Interviewer: The target is the HicB family antitoxin of a type II toxin-antitoxin system from Streptococcus, and the binder is a nanobody. What makes this site chemically awkward?

Designer: It asks for two things at once. Tyr12, Tyr24, Pro26, Tyr68 and Pro72 of the target form a greasy, ring-rich surface, while Asp16, Ser17, Lys22 and Asn30 are polar or charged. A binder has to cover the first without leaving the second unsatisfied.

Interviewer: Here are the starting sequences, numbered sequentially along each chain rather than by an antibody scheme.
Target: MVSVEKVYYPAYVIQDSEGGYKAYLPDFGNDCIASSNNLQETVKGAREALHTCIFKHAQQGNKLPKPYTGTPLTTGLLVEIDVWLEPIIDRANMQAVNKNTTAPRWLIRLAEEKGINFSEVLQAALKQELGITNYIPRAIFDDEDSKGE
Starting binder: QVQLVESGGGLVQAGDSLRVSCAGSGFFPNMLALGWFRQAPGKEREFVASIDLFGRTEYADSVRGRFTISRDNAESMMYLQMNSLKPEDTAVYYCAATDSGSFRGSSGSSKVYWGQGTQVTVSS

Backbone model:
Amino acid sequence: MVSVEKVYYPAYVIQDSEGGYKAYLPDFGNDCIASSNNLQETVKGAREALHTCIFKHAQQGNKLPKPYTGTPLTTGLLVEIDVWLEPIIDRANMQAVNKNTTAPRWLIRLAEEKGINFSEVLQAALKQELGITNYIPRAIFDDEDSKGE
Amino acid sequence: QVQLVESGGGLVQAGDSLRVSCAGSGFFPNMLALGWFRQAPGKEREFVASIDLFGRTEYADSVRGRFTISRDNAESMMYLQMNSLKPEDTAVYYCAATDSGSFRGSSGSSKVYWGQGTQVTVSS
Repeated sequence: MVSVEKVYYPAYVIQDSEGGYKAYLPDFGNDCIASSNNLQETVKGAREALHTCIFKHAQQGNKLPKPYTGTPLTTGLLVEIDVWLEPIIDRANMQAVNKNTTAPRWLIRLAEEKGINFSEVLQAALKQELGITNYIPRAIFDDEDSKGE
Repeated sequence: QVQLVESGGGLVQAGDSLRVSCAGSGFFPNMLALGWFRQAPGKEREFVASIDLFGRTEYADSVRGRFTISRDNAESMMYLQMNSLKPEDTAVYYCAATDSGSFRGSSGSSKVYWGQGTQVTVSS
């Protein structure tokens, strides 16, 4: 079981020349990751960018950096942004994969006649066997065998 | 709006030291990355050094150990200390600033501000 503890990553928030705000994540690349004329919206944007960066790292199989602890050279606001890693990593790993299986021909024919979605039934059965009871919207898994989601 | 002015270039002999400076205006202290580039005659502009908002530095392999970048945000200045200069260091040196985290492989929408350049000439 993976720990469910929150992890905190710093965001450094500075005011720009036009009175707006920019937030930067020192751990996740070097682009400005959020900006707004409102400080609170800038921090919300930084949280969203943090989730995106973690998702991309997980998709690529890259380890996450340890949170940066250094002192910035300029005046700004240090904001610690909490995140639950497990849900993000789980979403990154939920890409459907093919699994070759067999079942009796009569059963397959009946299922096809009834229009049963084999992928949905397989997933539901696996979750039940694993003791996983969370609802997942069907739209997330529609067309799992096709390109794009 | 950020504006950049280089100074301190000149003619020196191989083995000498020289410091070039970049004076900034506007929100220069809040730019995420500052850097130096150079362009020798007939060559493309090349990266020399960068320093980010947190003091983290990067250097081209050709200058590592000889050049030191620093920034003084209170004075809106950036410096490049060039030691053990070689004739191949001869170039126009440009200071640069960006509000993205690096000059390498930007996300395509980052804005880079450039100075007009200062000539450094190293004679053998």

Designer: Keep one caution in view: the structures are modelled, and each change in binding is read from a structure predictor's score for that variant's interface, not from a measurement. Whether any of these designs really binds is unknown.

Interviewer: Would phenylalanine 54 to glutamate, serine 100 to glutamate and glycine 101 to alanine, together, strengthen the binder's grip? In the starting design, binder Phe54 packs against target Tyr12, Pro26, Tyr68 and Pro72, while Ser100 and Gly101 only brush Asn30.

Designer: No, the grip is predicted to weaken, so the starting design remains the current lead. The model gives no dependable placement for the new side chains. A charged glutamate probably suits that greasy surface poorly, but the three substitutions can't be separated.

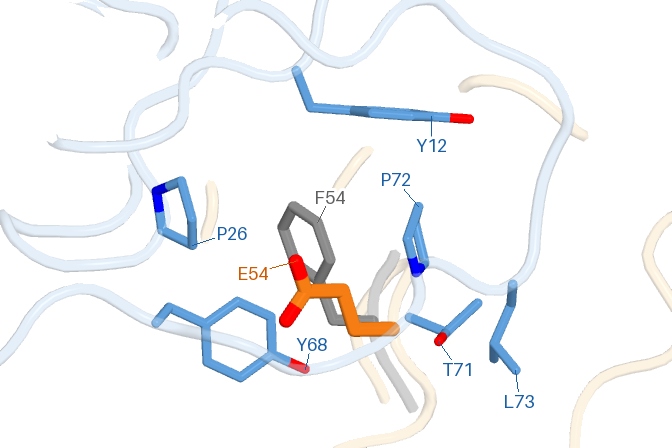
Phenylalanine 54 to glutamate, with the new side chain (orange) laid onto the earlier pose over the old one (gray), near target Tyr12, Pro26, Tyr68 and Pro72 (blue). Dashes in these pictures mark polar contacts in a single prediction; the text counts only contacts that most of the models share.

Interviewer: Following aspartate 99 to glutamate, how does the binder compare with the current lead? Asp99 forms a salt bridge with target Lys22.

Designer: It is predicted to bind comparably, and the lead stays as it is. Glu99 keeps the salt bridge and adds a hydrogen bond to Ser17. The likely reason for so little change is that the negative charge is preserved; the extra bond brings no visible benefit.

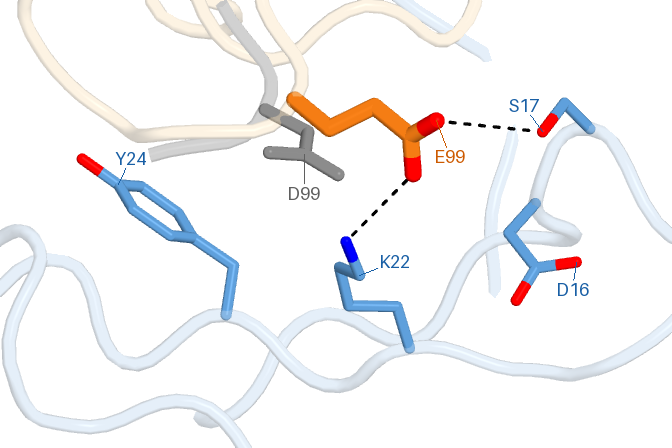
Aspartate 99 to glutamate, beside target Asp16, Ser17, Lys22 and Tyr24.

Interviewer: Would arginine 56 to serine, glycine 101 to serine and serine 102 to glutamine help or hurt? Arg56 hydrogen-bonds to the backbone of target Pro26, Gly101 sits lightly by Asn30, and Ser102 packs against Asn30.

Designer: Hurt, according to the prediction, so the lead is unchanged. None of the three new residues has a reliable modelled position. Short Ser56 may not reach as far as arginine did, though the loss can't be assigned to it alone.

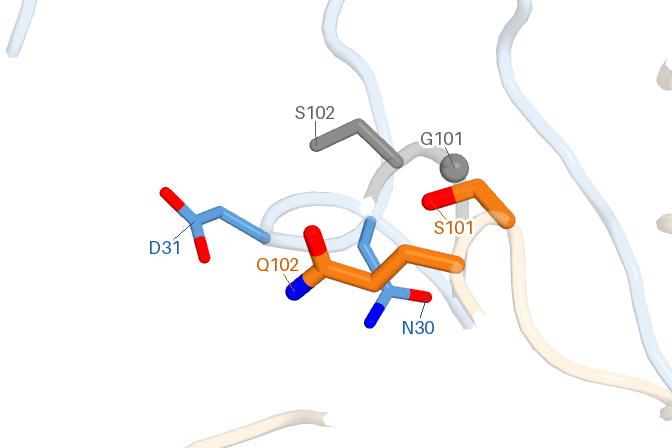
Glycine 101 to serine and serine 102 to glutamine, near target Asn30 and Asp31.

Interviewer: Say we engineer glycine 101 to leucine alone. Gain, loss, or no real change? The glycine has only slight contact with target Asn30.

Designer: A predicted loss, and the lead stands. This time position 101 is isolated, but the model can't place Leu101 confidently, so the contacts don't explain the result. Added greasy bulk is evidently not enough by itself in this prediction.

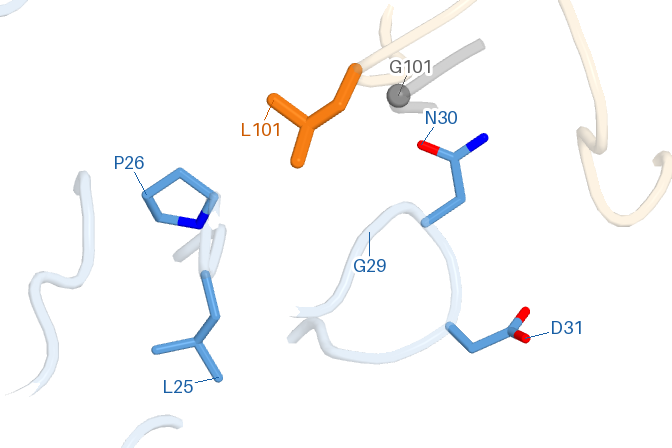
Glycine 101 to leucine, near target Leu25, Pro26, Gly29 and Asn30.

Interviewer: I'm worried phenylalanine 54 to leucine might wreck binding. Should I be? The phenylalanine still covers target Tyr12, Pro26, Tyr68 and Pro72.

Designer: Yes, binding is predicted to worsen, and the lead keeps Phe54. Leu54 has no trustworthy pose. Since leucine is also greasy, the inference is that the aromatic ring matters here, amid tyrosines and prolines.

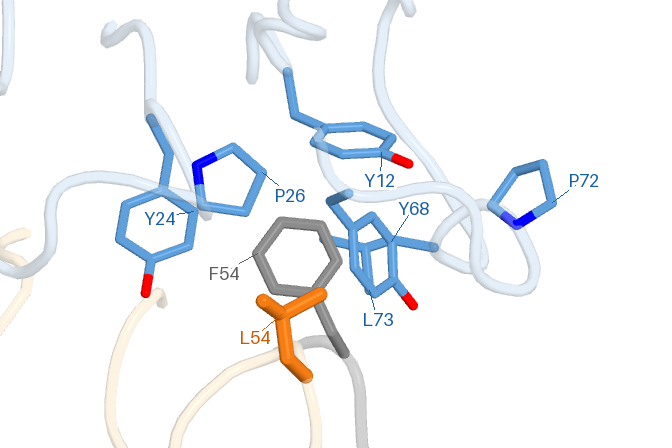
Phenylalanine 54 to leucine, near target Tyr12, Pro26, Tyr68 and Pro72.

Interviewer: Assume glycine 101 to phenylalanine is introduced. Is binding predicted to drop? The starting point is again a glycine that just grazes target Asn30.

Designer: No, it's predicted to rise, and this variant becomes the current lead. Phe101 packs against target Pro26, Gly29, Asn30 and Ile33, and its backbone hydrogen-bonds to Asn30. Elsewhere, binder Asp99 gains a hydrogen bond to Tyr24 and binder Asn73 one to the backbone of Leu73, while Leu53 loses its packing on Tyr12. A large aromatic side chain probably suits this pocket better than leucine does.

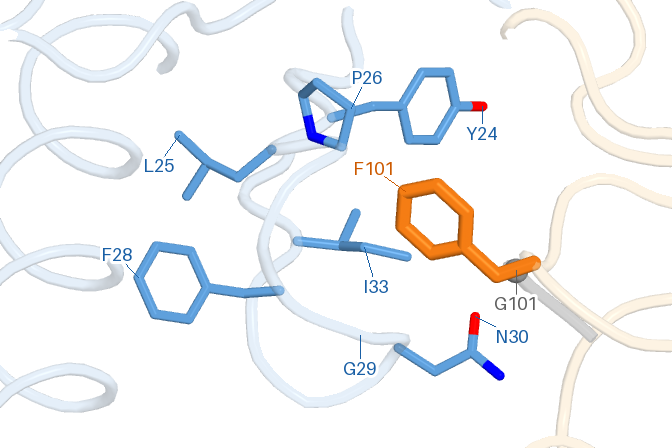
Glycine 101 to phenylalanine, near target Pro26, Gly29, Asn30 and Ile33.

Interviewer: Would leucine 32 to methionine, serine 100 to proline and serine 106 to asparagine strengthen the grip? Leu32 packs on target Tyr24, Ser100 hydrogen-bonds to Asn30, and Ser106 is close to Asn30 without much contact.

Designer: No, the grip is predicted to weaken, so the lead with Phe101 carries on. The new residues lack confident positions. Proline 100 can't offer the side-chain hydrogen bond serine made, which may contribute, but the step doesn't single out a culprit.

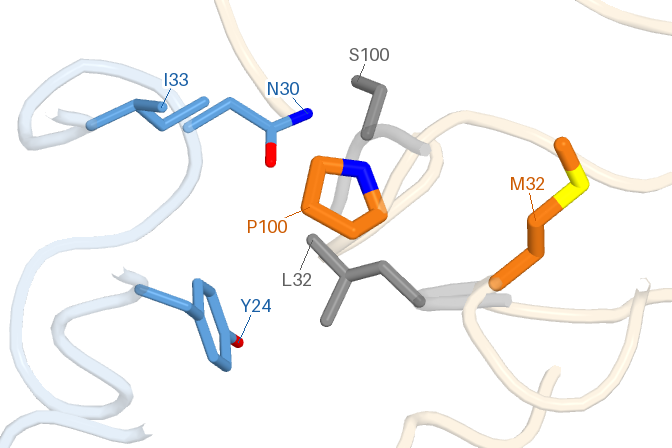
Leucine 32 to methionine and serine 100 to proline, near target Tyr24, Asn30 and Ile33.

Interviewer: Following phenylalanine 27 to tyrosine, leucine 32 to methionine and serine 102 to asparagine, how does the binder compare with the current lead? Phe27 packs on target Asp16 and Ser17, Leu32 on Tyr24, and Ser102 lies near Asn30.

Designer: It is predicted to bind far better, and it becomes the current lead. Tyr27 keeps the old packing, adds Gln15, and hydrogen-bonds to the backbone of Gln15 and Asp16. Met32 still packs on Tyr24, and Asn102 hydrogen-bonds to target Asn30. Asp99 gives up its salt bridge with Lys22, yet its backbone now bonds to Tyr24. Added polar reach at 27 and 102 is a plausible reason, though the credit is shared among three substitutions.

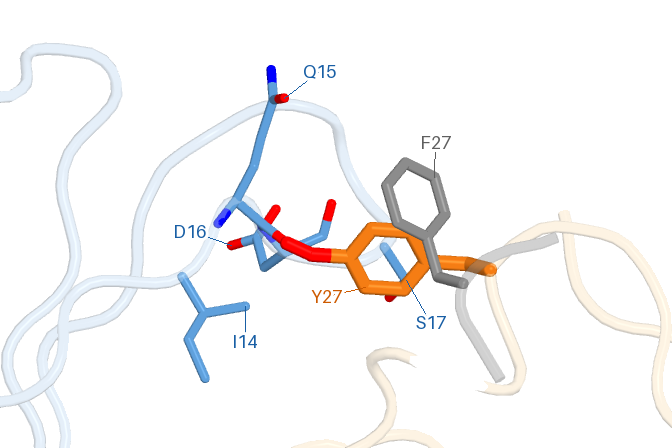
Phenylalanine 27 to tyrosine, near target Ile14, Gln15, Asp16 and Ser17.

Interviewer: Would tyrosine 27 to phenylalanine, phenylalanine 101 to glycine and asparagine 102 to lysine help or hurt? Tyr27 holds the Gln15 and Asp16 backbone, Phe101 packs from Tyr24 through Pro26 to Ile33, and Asn102 bonds to target Asn30.

Designer: Hurt, and the predicted loss is large; the lead is kept. Phe27 retains packing on Asp16 and Ser17 but not the hydrogen bonds, Gly101 is left with only a light touch on Asn30, and Lys102 packs on Asn30 without bonding to it. Losing aromatic bulk and polar contacts together probably explains much of this.

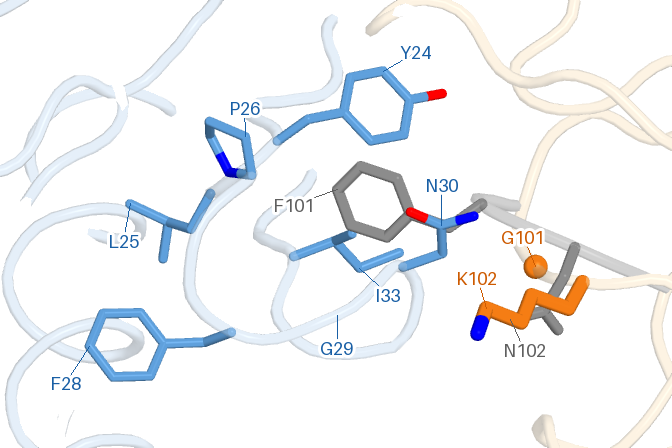
Phenylalanine 101 to glycine and asparagine 102 to lysine, near target Tyr24, Pro26, Asn30 and Ile33.

Interviewer: Say we engineer tyrosine 27 to phenylalanine and phenylalanine 101 to glycine again, now with asparagine 102 to arginine. Gain, loss, or no real change? The old residues make the same contacts as before.

Designer: A large predicted loss, so the lead holds. Phe27 and Gly101 end up with the same reduced contacts, and Arg102 hardly meets Asn30. Arginine's size and charge seem no substitute for asparagine's hydrogen bond, but the other two substitutions cloud that reading.

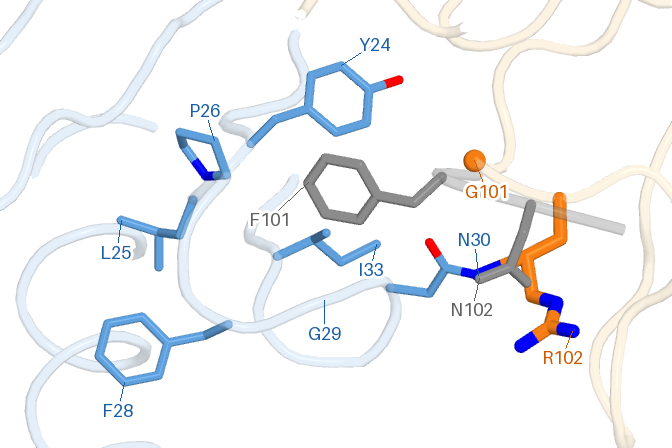
Phenylalanine 101 to glycine and asparagine 102 to arginine, near target Tyr24, Pro26, Asn30 and Ile33.

Interviewer: I'm worried that tyrosine 27 to phenylalanine, leucine 53 to valine and phenylalanine 101 to glycine might wreck binding. Should I be? Besides the Tyr27 and Phe101 contacts, Leu53 packs on target Leu73 and Thr74 and shares a backbone-to-backbone hydrogen bond with Leu73.

Designer: Yes, binding is predicted to worsen greatly, and the lead is unchanged. No new residue has a confident pose. Valine is smaller than leucine and may cover less, but its own share is unknown.

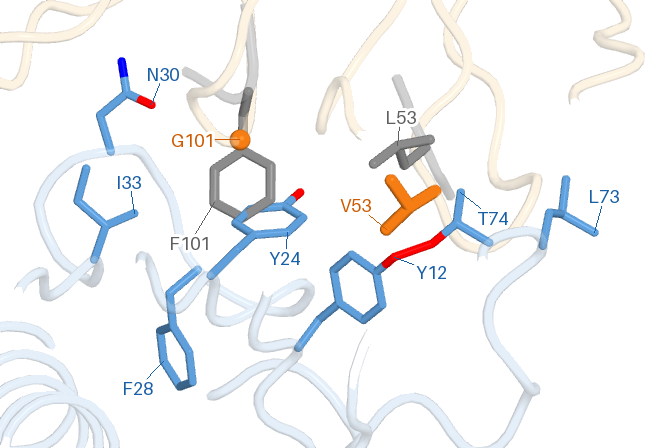
Leucine 53 to valine and phenylalanine 101 to glycine, near target Tyr24, Asn30, Leu73 and Thr74.

Interviewer: Assume tyrosine 27 to asparagine, aspartate 52 to glutamine and asparagine 102 to serine are introduced. Is binding predicted to drop? Tyr27 and Asn102 have their usual contacts, and Asp52 only skims target Leu73.

Designer: Yes, it's predicted to drop sharply, so the lead stays. The replacements can't be placed reliably. Asn27 is polar but has no aromatic ring to pack with, a possible reason within a mixed step.

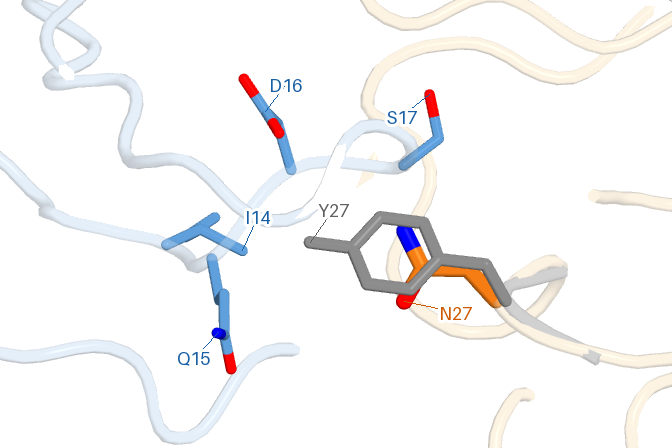
Tyrosine 27 to asparagine, laid onto the earlier pose near target Ile14, Gln15, Asp16 and Ser17.

Interviewer: Would phenylalanine 101 to proline, on its own, strengthen the grip? Phe101 packs on target Tyr24, Leu25, Pro26, Gly29, Asn30 and Ile33, with a backbone hydrogen bond to Asn30.

Designer: No, it is predicted to weaken the grip severely, and Phe101 stays in the lead. Pro101 still packs on Tyr24, Gly29, Asn30 and Ile33, but loses Leu25, Pro26 and the backbone bond. The smaller, non-aromatic side chain probably fills the site less well.

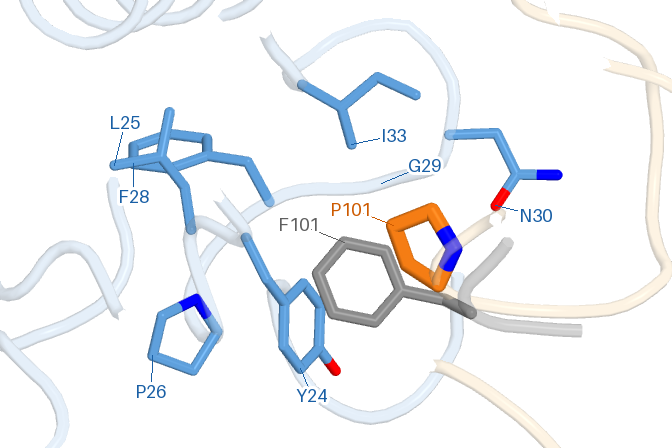
Phenylalanine 101 to proline, near target Tyr24, Pro26, Gly29, Asn30 and Ile33.

Interviewer: Following glycine 55 to valine, aspartate 99 to glutamate and serine 106 to arginine, how does the binder compare with the current lead? Gly55 is just within touch of target Leu73; Asp99 hydrogen-bonds to Ser17, packs on Lys22 and bonds through its backbone to Tyr24; Ser106 is near Asp31.

Designer: It is predicted to bind better, and it becomes the current lead. Val55 packs on Leu73. Glu99 keeps the earlier contacts and adds a side-chain bond to the Ser17 backbone, despite lying near like-charged Asp16. Arg106 finds no steady contact, and Tyr27 loses its backbone hydrogen bonds. Greasy Val55 against Leu73 may help, but the step doesn't isolate it.

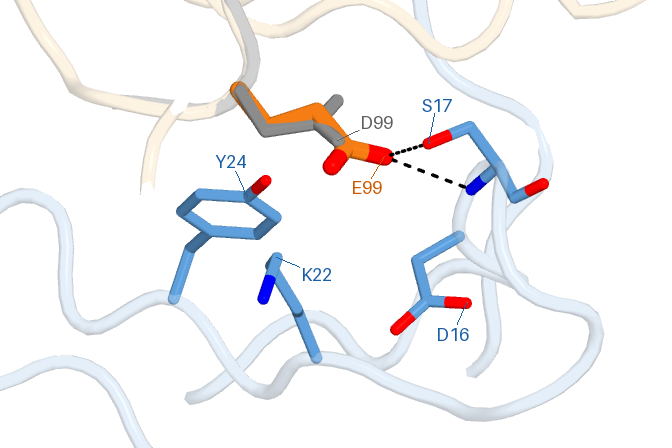
Aspartate 99 to glutamate, near target Asp16, Ser17, Lys22 and Tyr24.

Interviewer: Would leucine 53 to phenylalanine, phenylalanine 54 to histidine and asparagine 102 to leucine help or hurt? Leu53 packs on target Thr74 and pairs backbone-to-backbone with Leu73, Phe54 covers the tyrosine-proline surface, and Asn102 bonds to Asn30.

Designer: Hurt, by a large predicted margin; the lead remains. The new side chains have no dependable positions. Leu102 can't replace asparagine's side-chain hydrogen bond, and His54 is more polar than phenylalanine, so either could contribute.

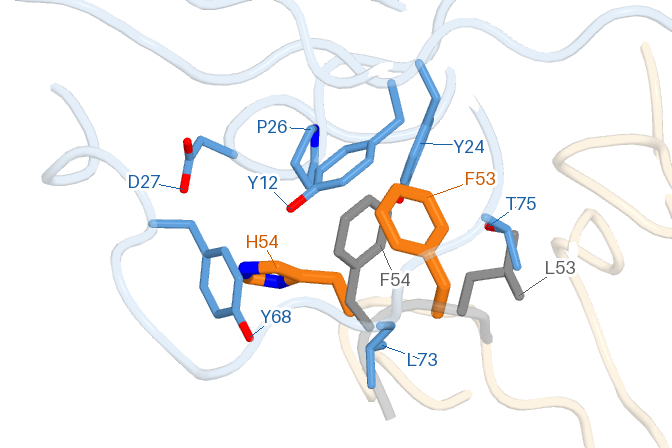
Leucine 53 to phenylalanine and phenylalanine 54 to histidine, near target Tyr12, Pro26, Tyr68 and Leu73.

Interviewer: Say we engineer tyrosine 27 to aspartate, aspartate 52 to leucine and tyrosine 113 to phenylalanine. Gain, loss, or no real change? Tyr27 packs on target Gln15, Asp16 and Ser17, Asp52 lies by Leu73, and Tyr113 hydrogen-bonds to Ser17.

Designer: A large predicted loss, so the lead is not replaced. None of the three has a confident pose. Asp27 would bring negative charge toward target Asp16, a plausible penalty, while Phe113 lacks the hydroxyl for tyrosine's bond.

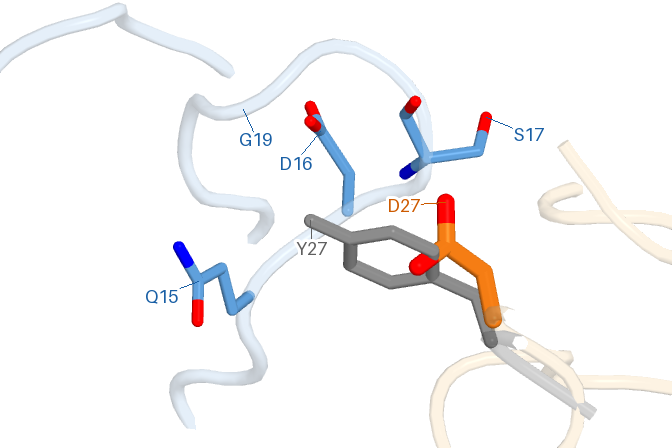
Tyrosine 27 to aspartate, laid onto the earlier pose near target Gln15, Asp16 and Ser17.

Interviewer: So which design finishes best?

Designer: The one carrying Val55, Glu99 and Arg106 on top of Tyr27, Met32, Phe101 and Asn102. It is predicted to bind far better than the starting design.
Final binder: QVQLVESGGGLVQAGDSLRVSCAGSGYFPNMMALGWFRQAPGKEREFVASIDLFVRTEYADSVRGRFTISRDNAESMMYLQMNSLKPEDTAVYYCAATESFNFRGRSGSSKVYWGQGTQVTVSS

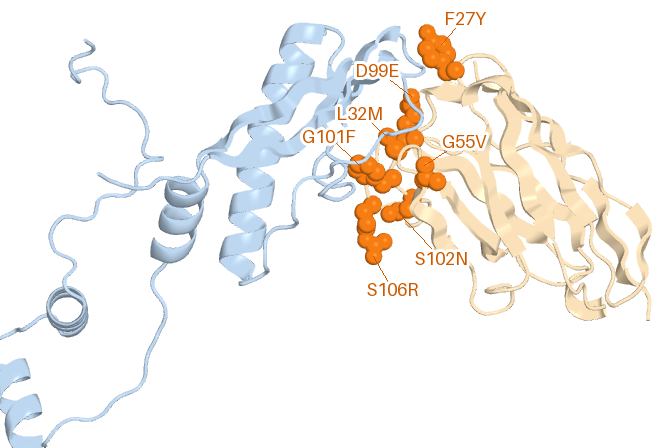
The whole final complex, with the target in pale blue, the binder in pale orange, and side chains that differ from the start as orange spheres.

Interviewer: What, then, does this target want from a binder?

Designer: The predictions favor aromatic side chains at two positions above all. Phe54 covers target Tyr12, Pro26, Tyr68 and Pro72; leucine alone is worse there, and glutamate and histidine appear only in losing combinations. Phe101 fills the space around Tyr24, Pro26, Asn30 and Ile33; on their own, leucine fails to improve on glycine, and proline is far worse than phenylalanine.

At 27, they favor tyrosine, which offers both a ring and polarity beside Gln15, Asp16 and Ser17. At 102, asparagine fits, bonding to target Asn30. Both were only ever changed in company, so those lessons are softer. Position 99 wants a negative charge near Lys22 and Ser17, and aspartate or glutamate will do.

Around the edge, keep Leu53 against Leu73 and Thr74, Arg56 on the Pro26 backbone, and Tyr113 on Ser17; their replacements lose, but always in mixed steps. Val55 and Met32 are compatible with the best design, though unproven individually. Avoid putting charge on the tyrosine-proline surface, shrinking Phe101, or trading away several anchoring contacts at once.